Side-chain replacements in an antibody Fv against a DUF6455 protein

The target is a DUF6455 domain-containing protein from Roseobacteraceae: MKLFKKIDEHSNLMGTMSDKVGVDWSEVLAEHPDMAQKYRTAVMTCTHCKDVGECKGWLAENTEAPEAPDYCLNKDLLGKLAKG

The starting binder is an antibody Fv of 238 residues: VH: QVQLVESGGGVVRPGRSLRLSCAASGFPSKMIEANWVRQAPGKGLEWVAYILEDGKLKYYRDSVKGRFTISRDDSKNTLYLQMNSLRTEDTAVYYCARLDFRYDEYTGEFAYTFVWGLGTTVTVSS VL: DIVMTQSPLSLSVTPGEPASISCRSSQSLLSDDGINNLDWYLQKPGHSPQLLIYLGSNRFSGVPDRFSGSGSGTEYTLKISRVEAEDVGVYYCMQSLQARLTFGQGTKLEIK

This is the structural model for those sequences.
Amino acid sequence: MKLFKKIDEHSNLMGTMSDKVGVDWSEVLAEHPDMAQKYRTAVMTCTHCKDVGECKGWLAENTEAPEAPDYCLNKDLLGKLAKG
Amino acid sequence: QVQLVESGGGVVRPGRSLRLSCAASGFPSKMIEANWVRQAPGKGLEWVAYILEDGKLKYYRDSVKGRFTISRDDSKNTLYLQMNSLRTEDTAVYYCARLDFRYDEYTGEFAYTFVWGLGTTVTVSS
Amino acid sequence: DIVMTQSPLSLSVTPGEPASISCRSSQSLLSDDGINNLDWYLQKPGHSPQLLIYLGSNRFSGVPDRFSGSGSGTEYTLKISRVEAEDVGVYYCMQSLQARLTFGQGTKLEIK
Repeated sequence: MKLFKKIDEHSNLMGTMSDKVGVDWSEVLAEHPDMAQKYRTAVMTCTHCKDVGECKGWLAENTEAPEAPDYCLNKDLLGKLAKG
Repeated sequence: QVQLVESGGGVVRPGRSLRLSCAASGFPSKMIEANWVRQAPGKGLEWVAYILEDGKLKYYRDSVKGRFTISRDDSKNTLYLQMNSLRTEDTAVYYCARLDFRYDEYTGEFAYTFVWGLGTTVTVSS
Repeated sequence: DIVMTQSPLSLSVTPGEPASISCRSSQSLLSDDGINNLDWYLQKPGHSPQLLIYLGSNRFSGVPDRFSGSGSGTEYTLKISRVEAEDVGVYYCMQSLQARLTFGQGTKLEIK
């Protein structure tokens, strides 16, 4: 199904959003290997996003930000990880 | 149909090196999580190494640290295991296992599974 | 590391009879989103491991419905309602909650 191509796209979008809000998944997993499941879930959650075009635009315009946009389905998760 | 094919196994003496490859077909070009897992003759499955999507995070079992290096080449959709200073206890069939996301058409839900390769045999003997 | 313990380690079954294999983990495999991060594999002689059940209870594509997985948290069970000759091999449970995968010791299933 077309969803496999979504995985490639959304792993990139989720990873880029994470970077913009100060979440480095390599560091998270190095300190907390039990977070591997949350990384996979975050990618899957991102594939349900209805605002991909808006997300791409936001990512292109922002070098960094204190939090993800309100429409981001991973906003709460990324917010918690960014604060430690 | 997704498929993983390992290659590069062989028979070598202790102290020598081998490089294993795991070529993917039917997968998206980007791997998210990938592993090498081995099985000594007559024994169970044993995790060897892990690599995360960005390649910055790599884990190894203690017995291979400093000797083995996991790596990836996304342009070739290929996972590698460089095995240096091989020992007789490294004798095993080596499998690659990659995370894959699947859509269940009946439930409408995503799931994740590990897809395993066919295996390549490494024999280290004097 | 999460330690995975299977029982029994060997099982001899009359064709047509049920079989049950248990797997216990040293810590819960149930993640906050309700996913049980436990897979079951069958390794037939001379072959690579083949996925039977993923994420606790989901039957993989092409796997006969006589196979079922159940359990949650730290205890999981694989059941075969009627064992057939083609079911011979070694069964493994695997946890994927953590990045470092760990496996049960394996359960060898034989036909009486």

Binder residues carry the prefix H: for the heavy chain or L: for the light chain, and residues without a prefix belong to the target. Numbering runs sequentially along each chain and follows no antibody scheme.

The site is almost entirely helical. The heavy chain faces hydrophobic side chains such as Leu3, Ile7, Leu29, Tyr39 and Met44, along with the charged Arg40, while the light chain lies along the stretch from Pro33 to Thr41. Every structure and every effect on binding described here comes from computation, not experiment. Each variant is built on the best design so far, and its replacements carry forward only if it ranks higher.

The replacement L:p.Leu97Asp is predicted to match the starting design. In CDR-L3, L:Leu97 rests against Gln37, whereas the aspartate only grazes Pro33, Asp34, Ala36 and Gln37. Nearby, L:Asp33 gains a salt bridge to Lys38 but loses its hydrogen bond to Thr41, and L:Ser31 loses one to Gln37. These changes may roughly cancel.

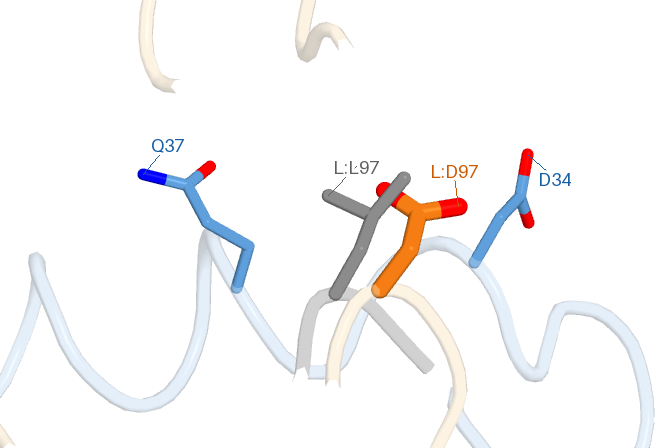
L:p.Leu97Asp beside Asp34 and Gln37, with the old side chain gray, the new one orange and target residues blue. Only one of the repeated predictions is pictured each time, with dashes for its possible hydrogen bonds; a bond that most other predictions lack is treated as absent in the text.

In the H:p.Asp54Thr variant, the modelled interaction with the target is weakened. H:Asp54, in CDR-H2, sits near the like charge of Asp24 but also hydrogen-bonds to Ser26. Threonine makes no lasting contact, and the bond from H:Glu53 to Ser11 disappears too. The lost hydrogen bonds apparently outweigh any relief from repulsion.

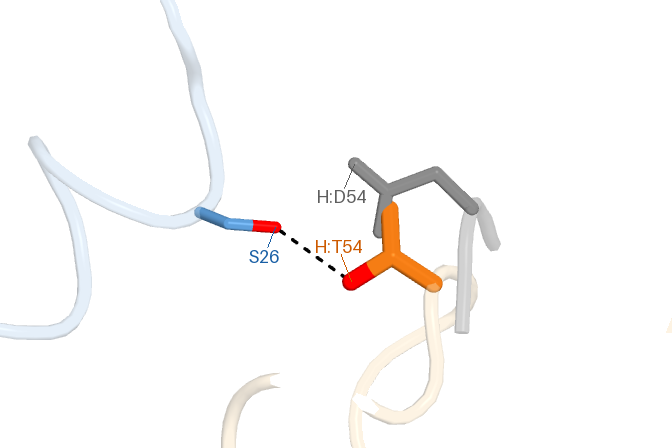
H:p.Asp54Thr beside target Ser26.

H:p.Arg102Asn is expected to leave the binder about as potent as the best design so far. Neither side chain holds a contact with the target, which is a reminder that a residue can lie in CDR-H3 without forming part of the interface.

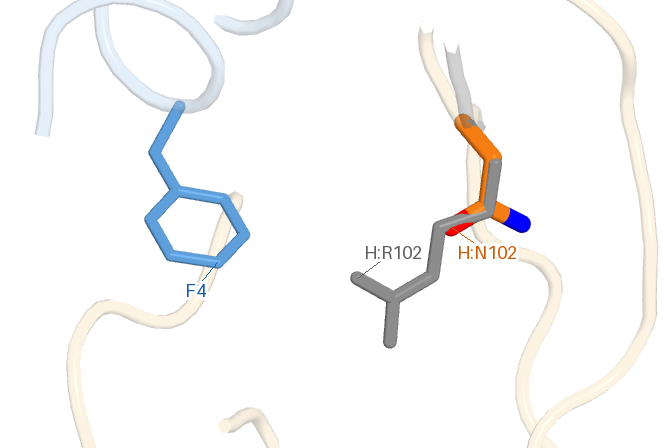
H:p.Arg102Asn with target Phe4.

Against the best design so far, H:p.Glu33His gives weaker predicted binding. The CDR-H1 glutamate lies against Arg40 and forms a salt bridge with it. Histidine is mostly neutral and cannot replace that charge pairing, which is a likely cause. The variant has no reliable modelled pose, however, so its contacts are unknown.

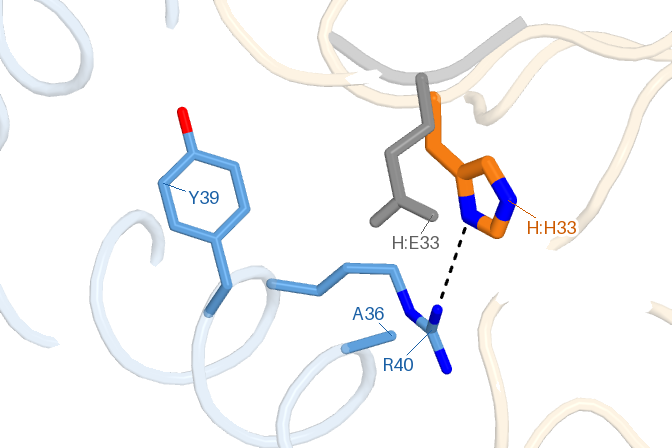
H:p.Glu33His with target Ala36, Tyr39 and Arg40.

H:p.Pro28Asn ranks level with the best design so far in the predictions. Proline and asparagine both lean on Phe4 from CDR-H1, so this contact does not seem to require the proline ring.

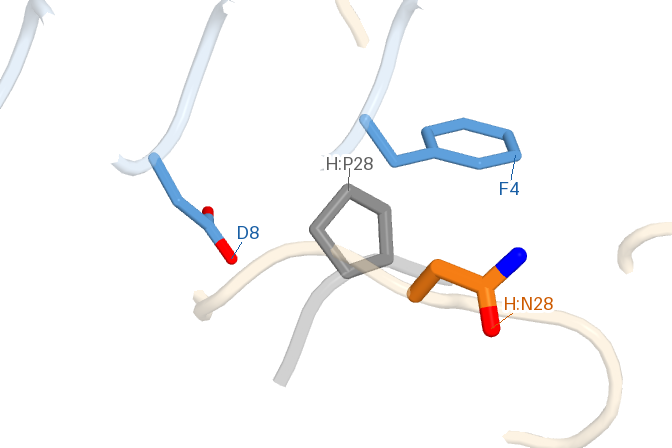
H:p.Pro28Asn with target Phe4 and Asp8.

In the H:p.Arg102Trp variant, the computed interaction is preserved. Arginine has no stable partner on the target, and even the large indole only brushes Leu3. Added hydrophobic surface generally helps little unless it becomes buried.

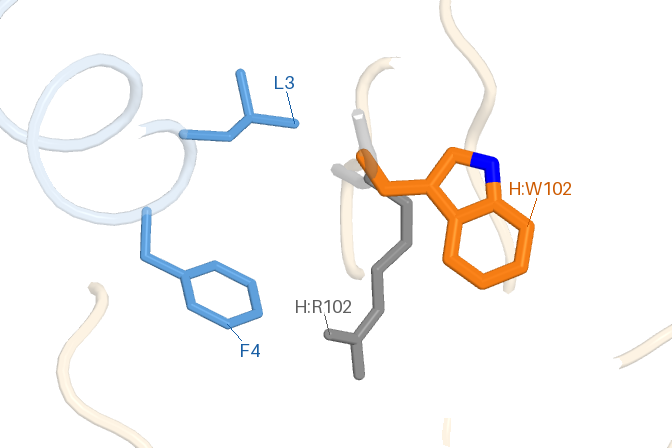
H:p.Arg102Trp with target Leu3 and Phe4.

H:p.Leu57Ile may make the binder less potent than the best design so far, according to the prediction. H:Leu57, in CDR-H2, fits against Ser26, Leu29 and Ala30. Isoleucine branches closer to the backbone and might suit that surface less well, but this is tentative because the variant cannot be placed on the target with confidence.

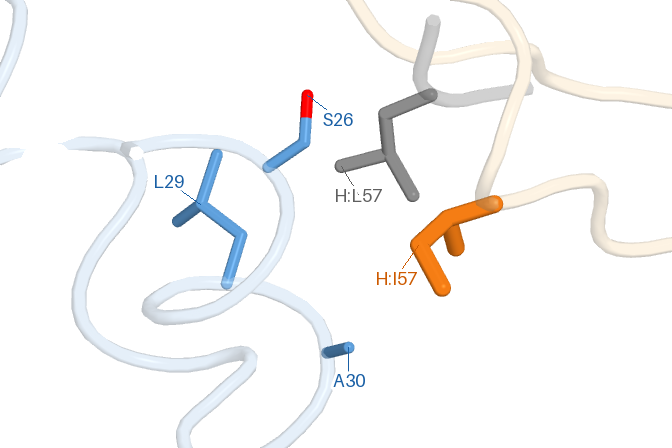
H:p.Leu57Ile with target Ser26, Leu29 and Ala30.

Compared with the best design so far, H:p.Leu52Phe is predicted to bind more strongly. Leucine at this CDR-H2 position contacts Ser26, Leu29 and Tyr39. Phenylalanine keeps Leu29 and Tyr39 and reaches Trp25, so the larger ring plausibly fills this partly aromatic patch more completely. The replacement is carried forward.

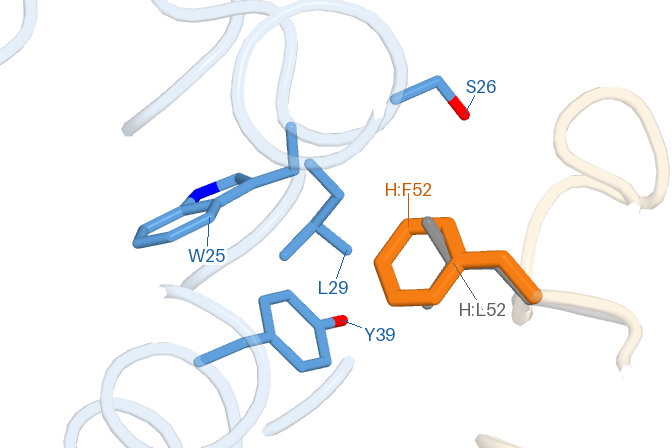
H:p.Leu52Phe among target Trp25, Ser26, Leu29 and Tyr39.

H:p.Ser29Arg is computed to match the new best design. The CDR-H1 serine touches Ile7, while arginine lies against Phe4 instead. One contact is traded for another, and the added charge finds no salt bridge.

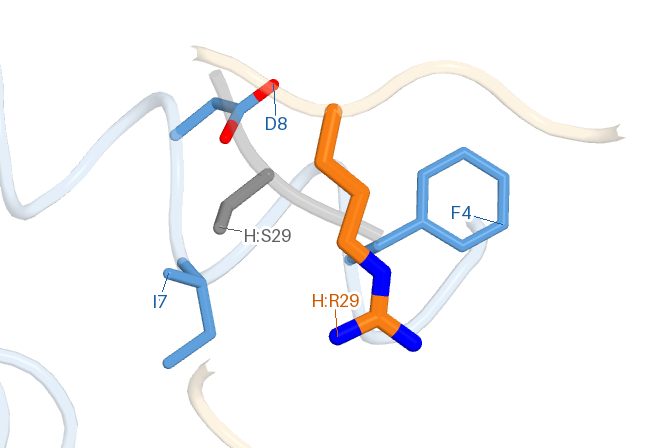
H:p.Ser29Arg with target Phe4, Ile7 and Asp8.

In the L:p.Gln98Asp variant, the predicted interaction is greatly strengthened. The CDR-L3 glutamine contacts Asp34, and the shorter aspartate contacts both Pro33 and Asp34. H:Tyr59 gains a hydrogen bond to the Ala30 backbone, and both it and L:Arg100 now pack against Pro33. Charge alone would argue against an aspartate beside Asp34, so the benefit may come from a closer fit of the surrounding loops. This replacement is also kept.

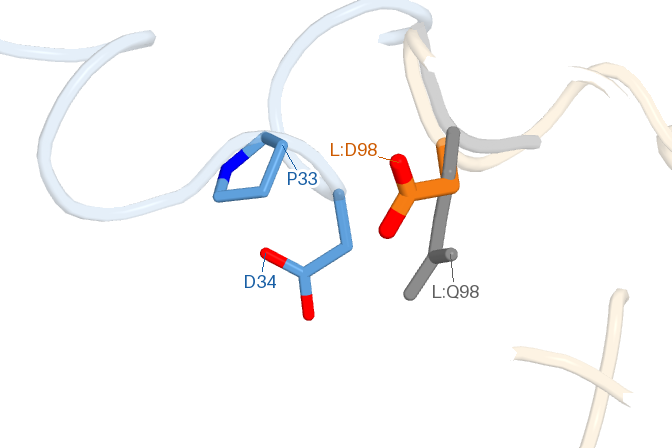
L:p.Gln98Asp beside target Pro33 and Asp34.

H:p.Ser29Lys/L:p.Asp98Tyr is expected to lower potency relative to the best design so far. Lysine reaches Phe4, where serine only skims Asp8. Tyrosine still contacts Pro33 and Asp34, but H:Tyr59 loses its hold on Ala30 and Pro33, and L:Asn37 leaves Gln37. The bulky ring may disturb its neighbours' fit, although neither replacement is tested alone.

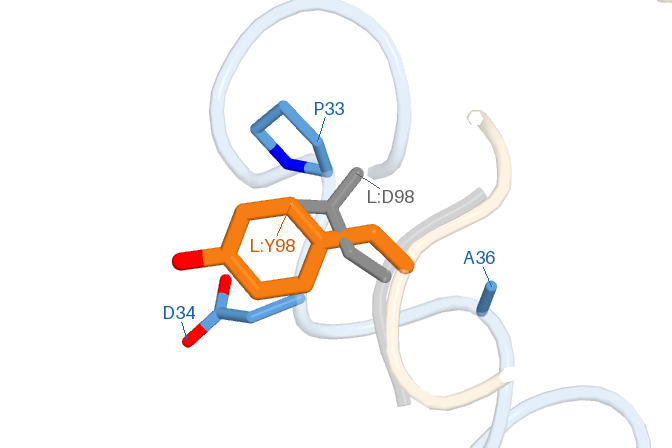
L:p.Asp98Tyr with target Pro33, Asp34 and Ala36.

Set against the best design so far, L:p.Asp33Asn is equivalent in modelled binding. Both side chains hydrogen-bond to Thr41 from CDR-L1, which suggests that a neutral polar group serves as well here as a charged one.

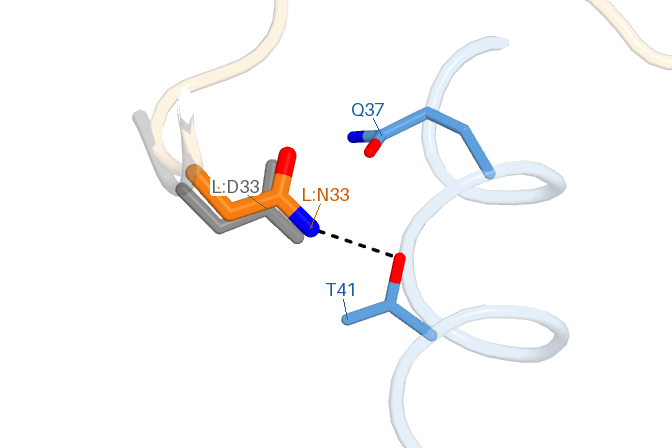
L:p.Asp33Asn with target Gln37 and Thr41.

H:p.Phe101Leu is predicted to underperform the best design so far. The CDR-H3 phenylalanine spans Ile7, Arg40, Val43 and Met44, and leucine retains only Ile7 and Met44. H:Ile32 also leaves Tyr39, and hydrogen bonds from H:Lys30 to Ser11 and from L:Ser31 to Gln37 are lost. A new contact between L:Ile35 and Gln37 seems insufficient to make up for the broad ring.

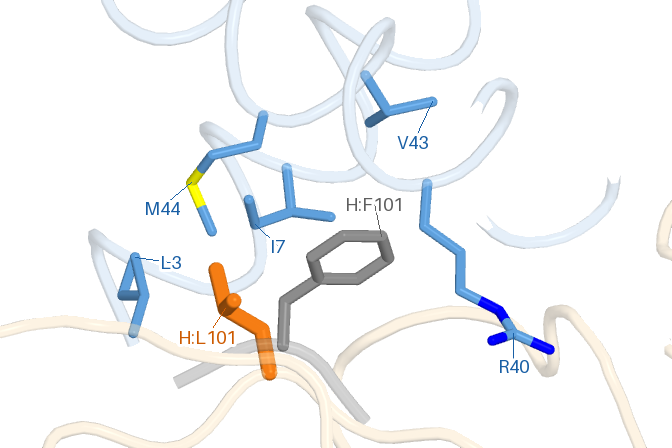
H:p.Phe101Leu among target Leu3, Ile7, Arg40, Val43 and Met44.

In the H:p.Arg102Phe/H:p.Phe110Leu variant, the computed interaction is strengthened. H:Phe102, like the arginine before it, only grazes Leu3. H:Leu110 keeps the contacts with Leu3, Met44 and Thr47 but gives up Lys6. Elsewhere, H:Ser29 gains packing against Ile7, and H:Glu53 against Tyr39. The contacts at the two CDR-H3 positions do not explain the gain, which may reflect a small resettling of the heavy chain. Neither replacement can be credited alone, and both are carried forward.

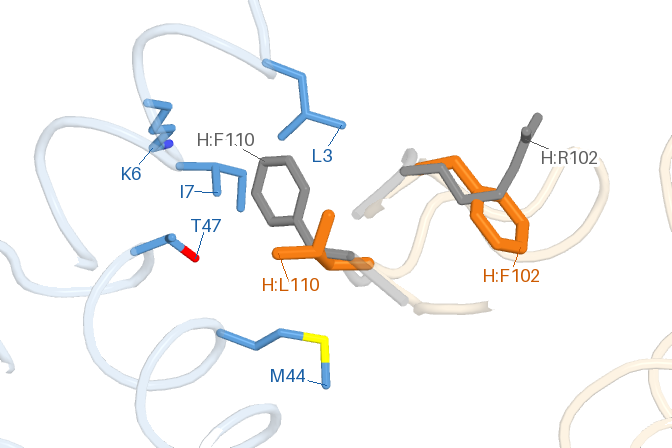
H:p.Arg102Phe/H:p.Phe110Leu with target Leu3, Lys6, Ile7, Met44 and Thr47.

H:p.Asp54Leu/H:p.Leu99Tyr is predicted to render the binder less potent than the best design so far. H:Leu54 loses the hydrogen bond to Ser26 and finds no steady partner, while H:Tyr99 in CDR-H3 contacts Arg40 as leucine does. H:Lys56 moves onto Ser26, but H:Glu53 parts from Tyr39 and H:Phe101 from Arg40. The loss at Ser26 echoes the threonine variant, though crowding around Arg40 could also contribute.

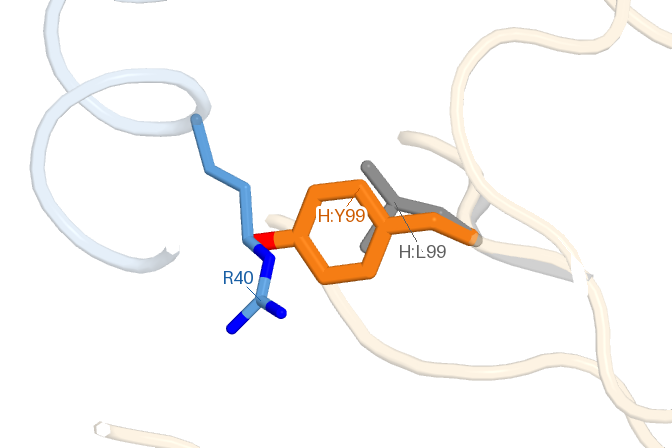
H:p.Leu99Tyr beside target Arg40.

H:p.Glu53Lys and the best design so far are equivalent in predicted binding. The CDR-H2 glutamate packs against Tyr39 and hydrogen-bonds to it. Lysine bonds to Ser11 instead, and H:Lys30 loses its bond to Asn12. The charge reversal is perhaps tolerated because each side chain finds a neutral polar partner.

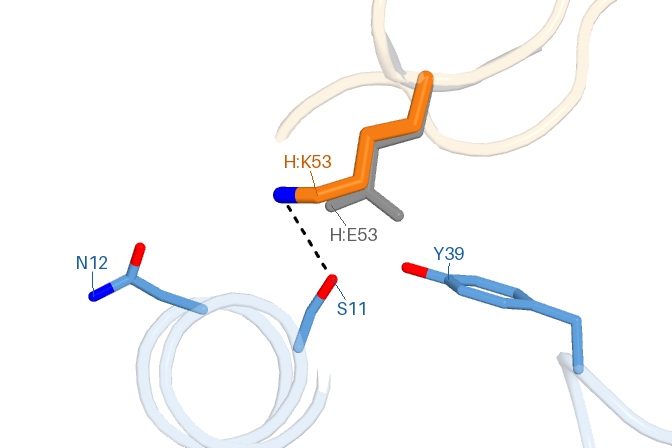
H:p.Glu53Lys with target Ser11, Asn12 and Tyr39.

L:p.Gln27Arg matches the best design so far in computed binding. The CDR-L1 glutamine hardly reaches Asp34, whereas arginine lies against it and forms a salt bridge. Meanwhile H:Glu53 loses its packing against Tyr39. That loss, or the cost of stripping water from the charges, may offset the new pairing.

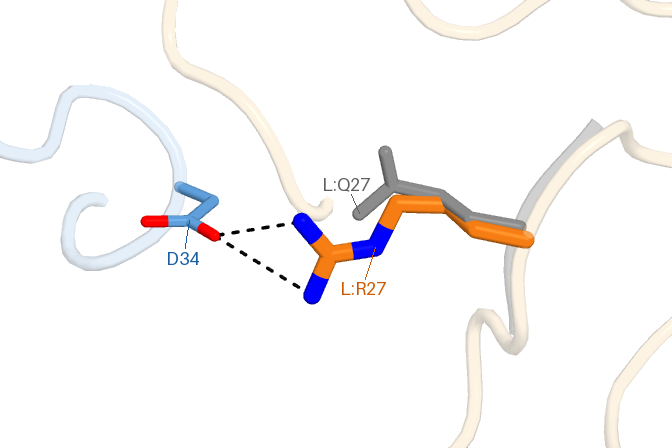
L:p.Gln27Arg beside target Asp34.

In the L:p.Ser31Gln variant, the modelled interaction is preserved. Both side chains contact Gln37 from CDR-L1, and the loss of the hydrogen bond from L:Asp33 to Thr41 carries no evident net cost.

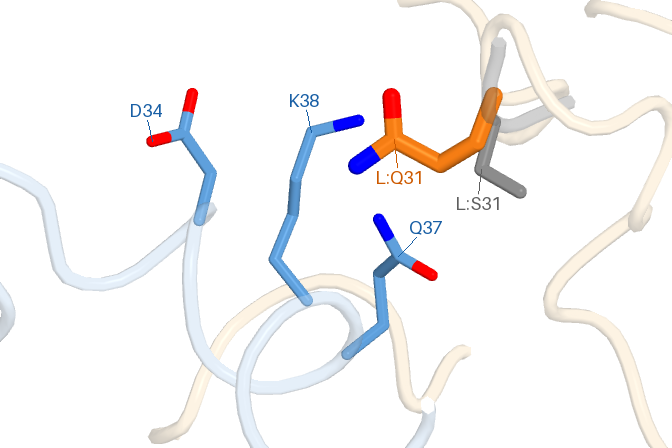
L:p.Ser31Gln with target Asp34, Gln37 and Lys38.

The best design overall carries H:p.Leu52Phe/H:p.Arg102Phe/H:p.Phe110Leu/L:p.Gln98Asp. Its predicted binding is far better than that of the start, and its interface is modelled with confidence.

Its sequence is: VH: QVQLVESGGGVVRPGRSLRLSCAASGFPSKMIEANWVRQAPGKGLEWVAYIFEDGKLKYYRDSVKGRFTISRDDSKNTLYLQMNSLRTEDTAVYYCARLDFFYDEYTGELAYTFVWGLGTTVTVSS VL: DIVMTQSPLSLSVTPGEPASISCRSSQSLLSDDGINNLDWYLQKPGHSPQLLIYLGSNRFSGVPDRFSGSGSGTEYTLKISRVEAEDVGVYYCMQSLDARLTFGQGTKLEIK

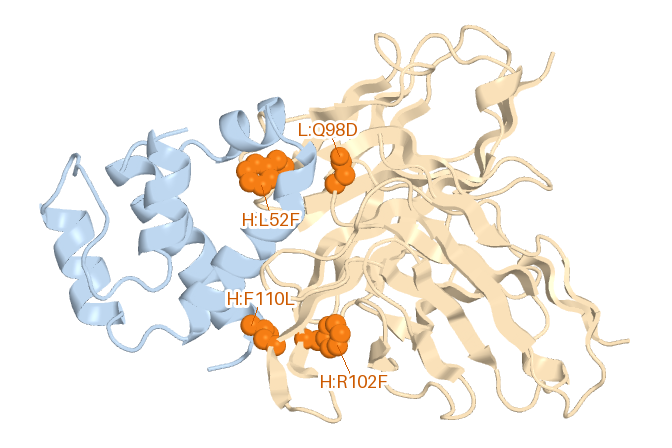
The whole final complex, with the target pale blue, the binder pale orange and the side chains that differ from the start as orange spheres.

For this target, the predictions favor aromatic side chains at two places: H:Phe52 against Trp25, Leu29 and Tyr39, and H:Phe101 across Ile7, Arg40 and Met44. They favor an acidic H:Glu33 paired with Arg40, which is further enclosed by H:Leu99, H:Tyr112 and H:Phe114. Along the stretch from Ser26 to Asp34, they favor the hydrogen-bonding H:Asp54, the particular shape of H:Leu57 and the short L:Asp98, with H:Tyr59 reaching the target backbone. H:Leu110, on Leu3, Met44 and Thr47, is favored together with H:Phe102, their separate contributions being unknown.

The predictions argue against histidine in place of H:Glu33, leucine in place of H:Phe101, isoleucine in place of H:Leu57, and giving up the Ser26 hydrogen bond merely to remove a like charge. Tyrosine at H:99 or L:98 is suspect, though each appears only in a paired variant. The single replacements tried at H:28, H:29, H:53, H:102, L:27, L:31, L:33 and L:97 change little, even when they add a salt bridge. Overall, the predictions appear to favor a close fit to these helices over extra charge pairs.